Substitutions in a nanobody directed at a DUF6984 domain-containing protein

The nanobody covers a surface of strands and adjoining loops on a DUF6984 domain-containing protein from Chitinophagaceae, where aromatic side chains lie beside acidic ones. All structures and binding outcomes described here are computed predictions rather than experimental measurements.

Target sequence, possibly one domain of the protein: MARPIKEEERALIAYLLTKVKDGQRYAIPDDVESLGEAGIQFTQKGEHAADLVEAEYTDSDGRAVFITLTANDAGALYELDLWKVDFSRLQSYPTPGEIRFEE

Starting nanobody sequence: QWQLVESGGGLVQAGGSLRLSCTASGFTVSSAVTGWYRQTAGNEREWVAFILKGGSTFYADSVKGRFTISRDNAKNTVYLQMNSLKPEDTAVYYCAARNIERGSTYVYWGQGTPVTVSS

Predicted complex (target, then binder):
Amino acid sequence: MARPIKEEERALIAYLLTKVKDGQRYAIPDDVESLGEAGIQFTQKGEHAADLVEAEYTDSDGRAVFITLTANDAGALYELDLWKVDFSRLQSYPTPGEIRFEE
Amino acid sequence: QWQLVESGGGLVQAGGSLRLSCTASGFTVSSAVTGWYRQTAGNEREWVAFILKGGSTFYADSVKGRFTISRDNAKNTVYLQMNSLKPEDTAVYYCAARNIERGSTYVYWGQGTPVTVSS
């Protein structure tokens, strides 16, 4: 069921896209579907085709959370996925300042 | 139905290597996030490594540089290559796959494969 994107989700996605080559070409939809508890399915169309950016942050309980923003085979945003390593509920949604990138 | 079967565990001397395999049925490994976890008696399962749908990999700090997760789509199998093994790597190793299809948050677990690293 579609829902309005939250401001914190839009801010995260916009920040992640600044790390993507030509990231400004990706439109962030105003309406999204939830993917699990914390993630987003941007579109029902197409299939996963590319990982645009991978990142991580440390949740407020000290557990690692891995973040992937992806695109489909038509070049549109596909999924934002957050995977917490102990499978517990996300305690704090990440802000841009908390994000680390693989080096 | 989704199933995961681990193999390749055993007894190995410190400094040695083992390659664990996790063969999937009921889904294609490239369509899921797959990872390895390990557990010692009396402790919580510890995350070891992930491989994402697109092939990107992440590792726990305790195994970086020693362990490598990889995927063979033709065999529908995910591997964990464990090098420079230490006694503290002794554990039961579990493969896990997260269903990332719409509306699902379920994690599928294998039965585990024991690894013993002797000093």

Numbering is sequential along each chain and follows no antibody scheme. In the starting model, binder Val33 and Phe50 rest against target Trp83, binder Trp47, Phe50 and Phe58 meet target Phe66, and binder Tyr37, Val107 and Trp109 meet target Phe87. The interface thus draws on both the framework and the three complementarity-determining regions (CDRs). Each variant is made from and compared with the best design so far, termed the incumbent, and all substitutions are in the binder.

With Thr57→Phe in CDR2 and Arg98→Met in CDR3, predicted binding is far weaker than for the starting design. Binder Thr57 only grazes target Glu102, whereas Arg98 forms a salt bridge with target Asp81 and lies against Trp83. The variant cannot be placed reliably on the target. Loss of the salt bridge is a plausible cause, although the two substitutions are not separated.

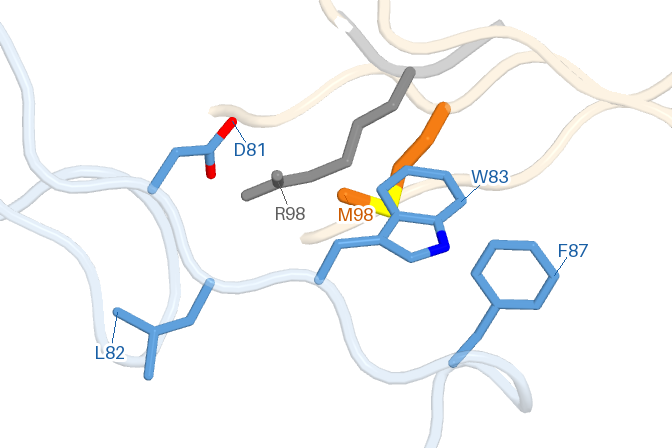
Binder Arg98→Met is shown with the old side chain in gray, the new one in orange, and target Asp81, Leu82, Trp83 and Phe87 in blue. Only one of the repeated predictions is pictured each time, with dashes for its possible hydrogen bonds; the discussion ignores those that don't recur across predictions.

Thr105→Asn in CDR3 has essentially no predicted effect on binding. Both small polar side chains sit against target Gly36, and the incumbent keeps threonine.

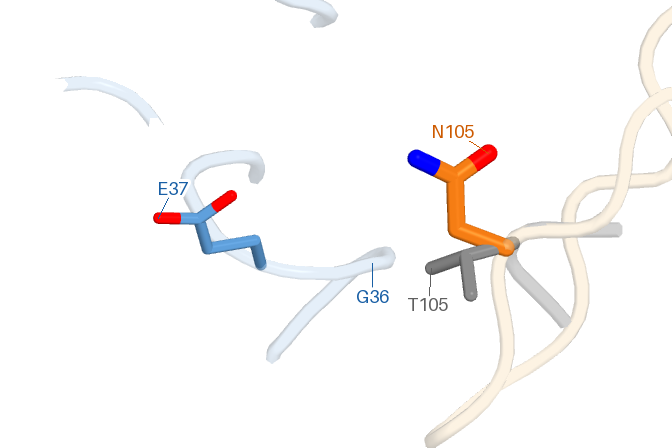
Binder Thr105→Asn is shown with target Gly36 and Glu37.

Under Ile100→Leu in CDR3, predicted affinity holds steady. Isoleucine makes marginal contact with target Leu35, Glu79 and Asp81, and leucine likewise only brushes Leu35 and Asp81. Neither aliphatic side chain can pair with the nearby carboxylates, and the substitution is not retained.

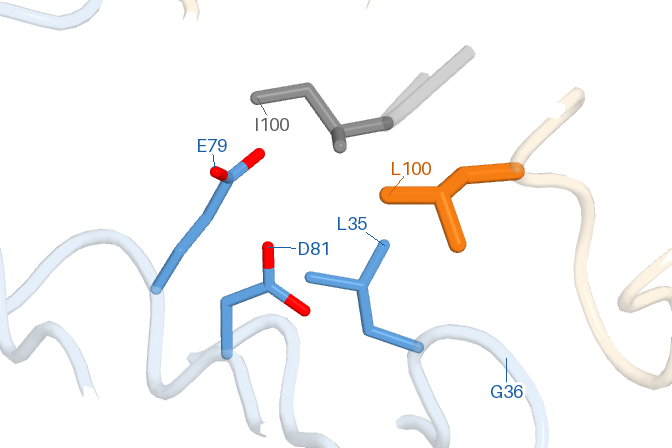
Binder Ile100→Leu is shown with target Leu35, Gly36, Glu79 and Asp81.

With Arg98→Tyr alone, modelled binding is far weaker than for the incumbent, and no dependable pose emerges. Tyrosine could in principle lie against target Trp83 but cannot replace the salt bridge to Asp81, suggesting that this incumbent depends on a positive charge near that aspartate.

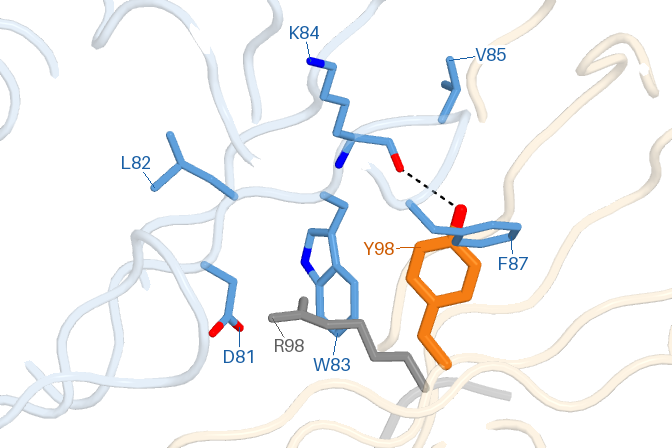
Binder Arg98→Tyr is shown with target residues including Asp81, Trp83 and Phe87.

Arg102→Gln in CDR3 is predicted to be about neutral and is not retained. The arginine's hydrogen bond and packing with target Gln44 disappear, and glutamine finds no stable partner, while binder Thr57 gains a backbone hydrogen bond to target Glu102. The Gln44 contact appears dispensable or readily offset.

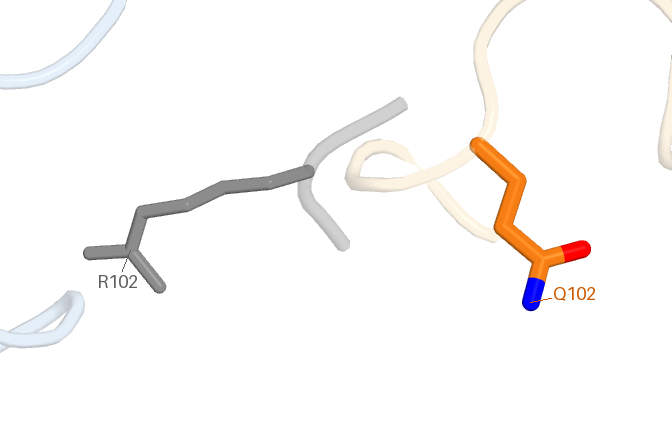
Binder Arg102→Gln is shown with the old binder superposed on the new pose and no target residue close enough to draw.

Under Ser56→Tyr in CDR2, computed affinity goes down. The serine donates a hydrogen bond to target Glu54, and the bulky ring probably cannot fit in its place. The variant's pose is too uncertain to confirm this, and the starting design remains the incumbent.

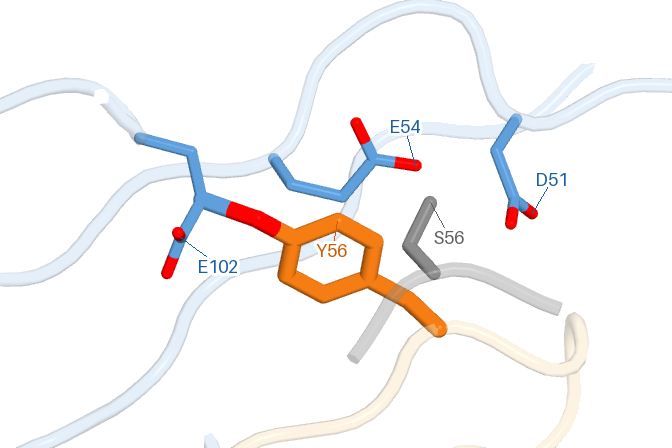
Binder Ser56→Tyr is shown with target Asp51, Glu54 and Glu102.

With Lys53→Arg in CDR2 and Ile100→Arg in CDR3, predicted binding is far stronger, and this variant becomes the incumbent. Lys53 scarcely reaches target Glu79, whereas Arg53 lies against target His48 and Asp51, forms a salt bridge with Asp51 and makes a backbone hydrogen bond to Glu54. Binder Arg100 replaces glancing contacts with salt bridges to target Glu79 and Asp81. Binder Leu52 also gains contact with target Phe66, as do binder Ser56 and Thr57 with target Glu102. Both guanidinium groups appear well matched to their acidic surroundings, but neither can be credited alone.

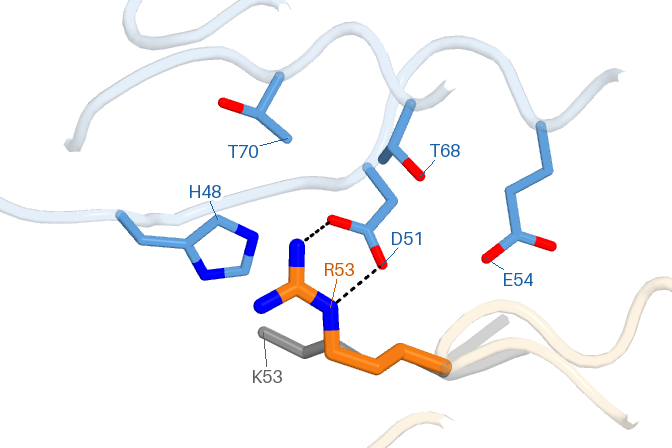
Binder Lys53→Arg is shown with target His48, Asp51, Glu54, Thr68 and Thr70, with the old binder superposed on the new pose.

Ser104→Val in CDR3 is predicted to be favorable and is carried forward. Neither residue touches the target consistently. Elsewhere, binder Glu44 regains a salt bridge to target Arg63 seen in the starting model, and binder Leu52 loses its contact with target Phe66. These changes do not clearly explain the gain.

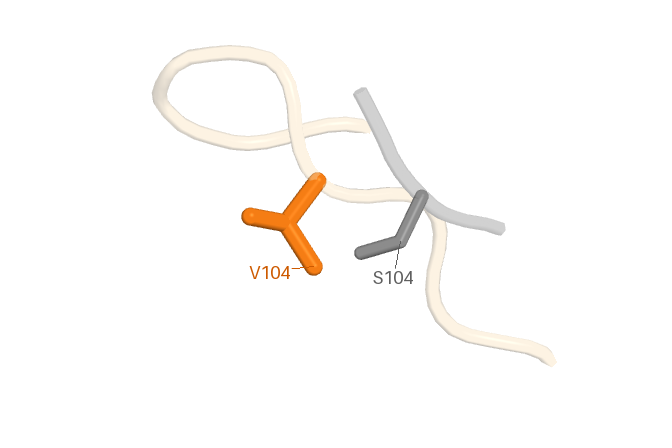
Binder Ser104→Val is shown with no target residue close enough to draw.

Under Arg98→Val, predicted affinity goes up, and valine joins the incumbent. The position gives up its salt bridge to target Asp81 but keeps contact with Trp83 and adds Phe87. Binder Arg100 gains a hydrogen bond to the backbone of target Leu82 and trades packing against Leu35 for Trp83. One possible cost is that binder Lys64 approaches the target's own, like-charged Arg100. Unlike the methionine and tyrosine variants, this one has binder Arg100 to pair with Asp81, which plausibly frees position 98 for a compact hydrophobic residue.

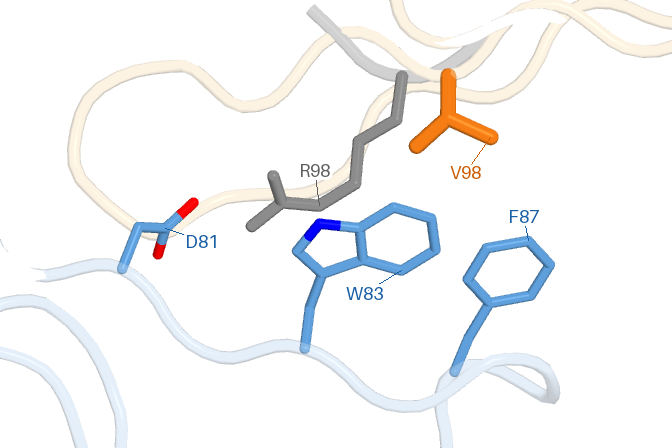
Binder Arg98→Val is shown with target Asp81, Trp83 and Phe87.

With Gly103→Asp in CDR3, modelled binding is far weaker than for the incumbent. Glycine lightly touches target Leu35, Gly36 and Asp81, while aspartate skims Gly36 and Glu37. The nanobody shifts, separating its Phe50 from target Phe66 and its Leu52 from target Glu54 as other contacts form. Charge repulsion or loss of glycine's backbone freedom may be responsible.

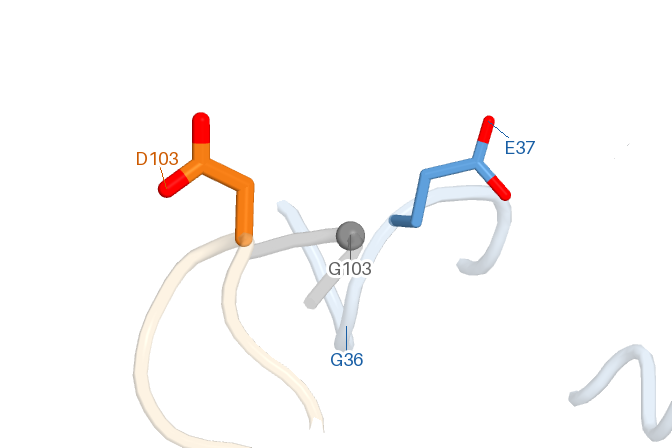
Binder Gly103→Asp is shown with target Gly36 and Glu37, with the old binder superposed on the new pose.

Phe58→Arg in CDR2 is predicted to be strongly unfavorable. The phenyl ring nestles among target Ala55, Glu56, Phe66, Phe101 and Glu102. Arginine keeps Phe66 and Glu102 and adds a salt bridge to target Glu54, but the pose moves and binder Arg53 exchanges target Asp51 for Glu79. The new charge pair apparently cannot make up for the lost aromatic packing.

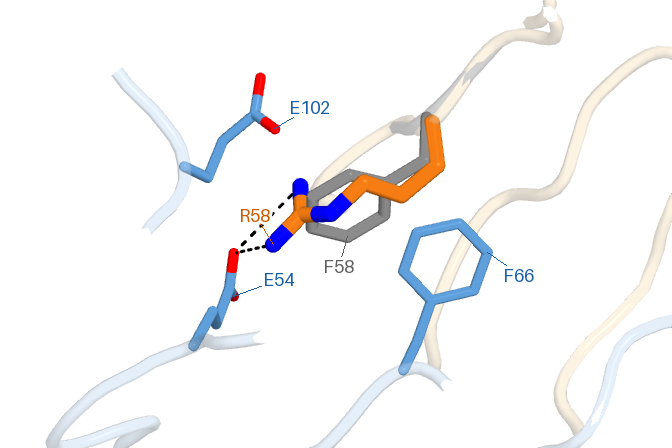
Binder Phe58→Arg is shown with target Glu54, Phe66 and Glu102, with the old binder superposed on the new pose.

Under Arg100→Tyr and Arg102→Leu together, computed affinity falls sharply. Tyrosine rests against target Asp81 and Trp83 but lacks the salt bridge to Asp81 and the hydrogen bond to the Leu82 backbone. Binder position 102 loses only a faint contact with target Leu35. Position 100 is therefore the likelier cause, although this variant does not isolate it.

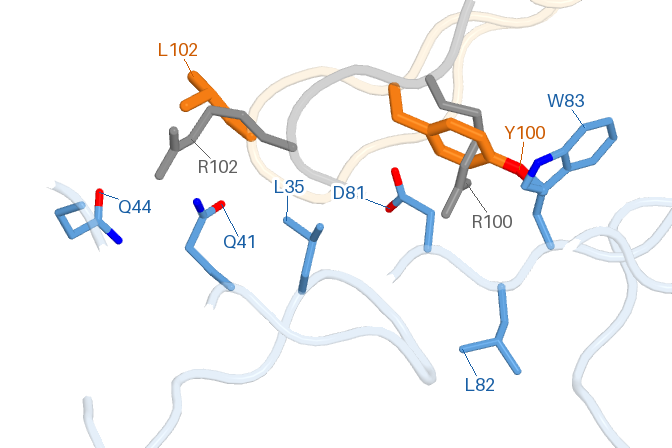
Binder Arg100→Tyr and Arg102→Leu are shown with target Leu35, Gln41, Gln44, Asp81, Leu82 and Trp83.

With Arg100→His in place, predicted binding is weaker than for the incumbent. Histidine preserves contact with target Trp83 and forms a hydrogen bond to Asp81, but the salt bridge and the bond to the Leu82 backbone are lost. A shorter, mostly neutral side chain seems to replace arginine only in part.

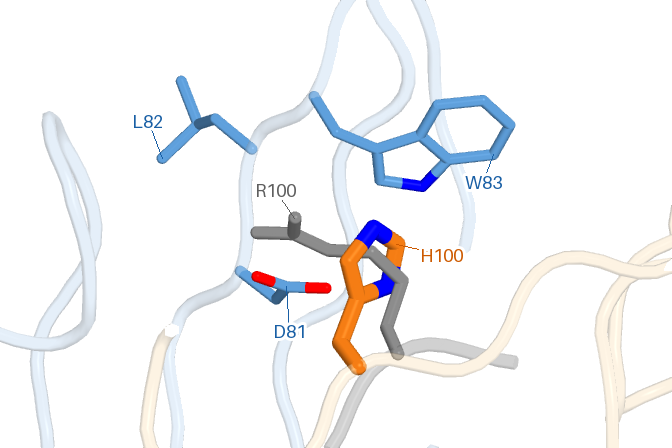
Binder Arg100→His is shown with target Asp81, Leu82 and Trp83.

Gly54→His in CDR2 is strongly unfavorable in the prediction. The backbone hydrogen bond to target Glu54 persists, and histidine adds packing against the same residue, so the contacts do not account for the loss. The turn may require a backbone conformation that favors glycine.

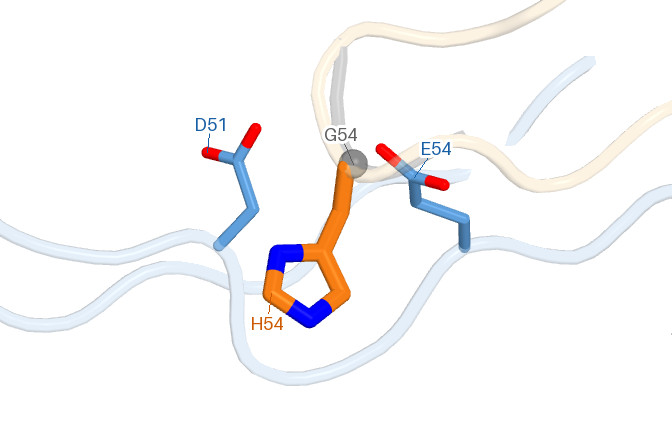
Binder Gly54→His is shown with target Asp51 and Glu54.

Under Ser56→Val and Phe58→Tyr, expected affinity drops steeply. Valine still touches target Glu54 but loses serine's backbone and side-chain hydrogen bonds to it, along with the contact to Glu102. Of the target residues around the phenyl ring, tyrosine retains only Phe66, and binder Arg53 loses its salt bridge to target Asp51. This stretch of CDR2 seems closely fitted, although either substitution could be responsible.

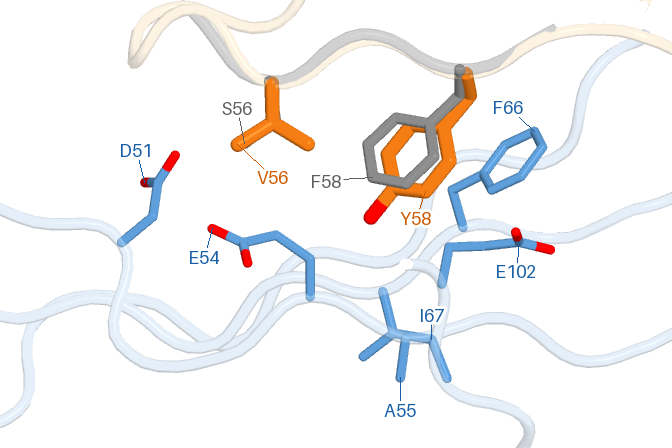
Binder Ser56→Val and Phe58→Tyr are shown with target residues including Asp51, Glu54, Phe66 and Glu102, with the old binder superposed on the new pose.

With Thr105→Ile in place, modelled binding is weaker than for the incumbent. Threonine at this stage lies against target Phe87, whereas isoleucine meets Trp83, and binder Arg100 loses its hydrogen bond to the backbone of target Leu82. Since asparagine is tolerated in the starting design, the larger nonpolar group may be disturbing the arrangement around Trp83.

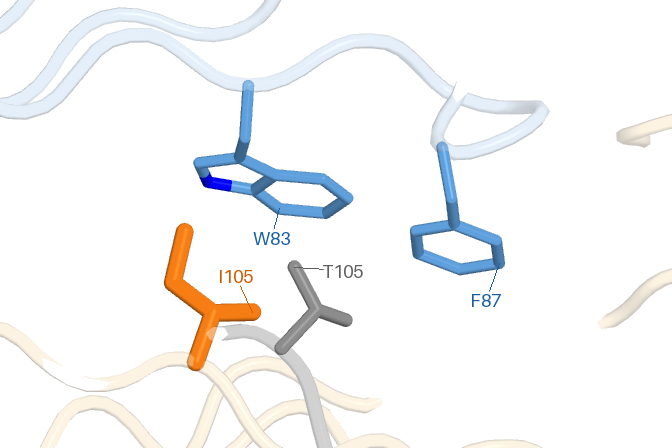
Binder Thr105→Ile is shown with target Trp83 and Phe87.

The best design overall carries Lys53→Arg, Arg98→Val, Ile100→Arg and Ser104→Val. It is predicted to bind far more strongly than the starting design, and its interface is modelled with confidence.

Final nanobody sequence: QWQLVESGGGLVQAGGSLRLSCTASGFTVSSAVTGWYRQTAGNEREWVAFILRGGSTFYADSVKGRFTISRDNAKNTVYLQMNSLKPEDTAVYYCAAVNRERGVTYVYWGQGTPVTVSS

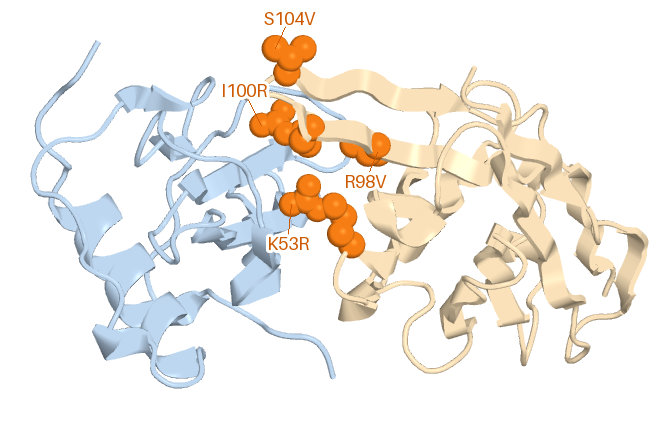
The final complex is shown with the target in pale blue, the binder in pale orange and the side chains that differ from the start as orange spheres.

The predictions favor a binder that covers the target's aromatic residues with hydrophobic side chains and meets the neighboring acids with arginine. Binder Trp47, Phe50 and Phe58 cover target Phe66, while binder Val33, Tyr37, Val98 and Val107 gather around target Trp83 and Phe87. Binder Arg53 pairs with target Asp51, and binder Arg100 with target Asp81. With the latter pair present, valine is preferred to arginine at position 98. The backbone of binder residues 53 to 56 and the Ser56 hydroxyl hold target Glu54, and binder Thr57 bonds to target Glu102. Valine is also favored at binder position 104, for reasons that remain unclear.

The predictions disfavor leaving target Asp81 without a positive partner. On the binder, they also argue against bulky residues at positions 54 and 56, aspartate at 103, isoleucine at 105, and trading the close packing of Phe58 for an additional salt bridge.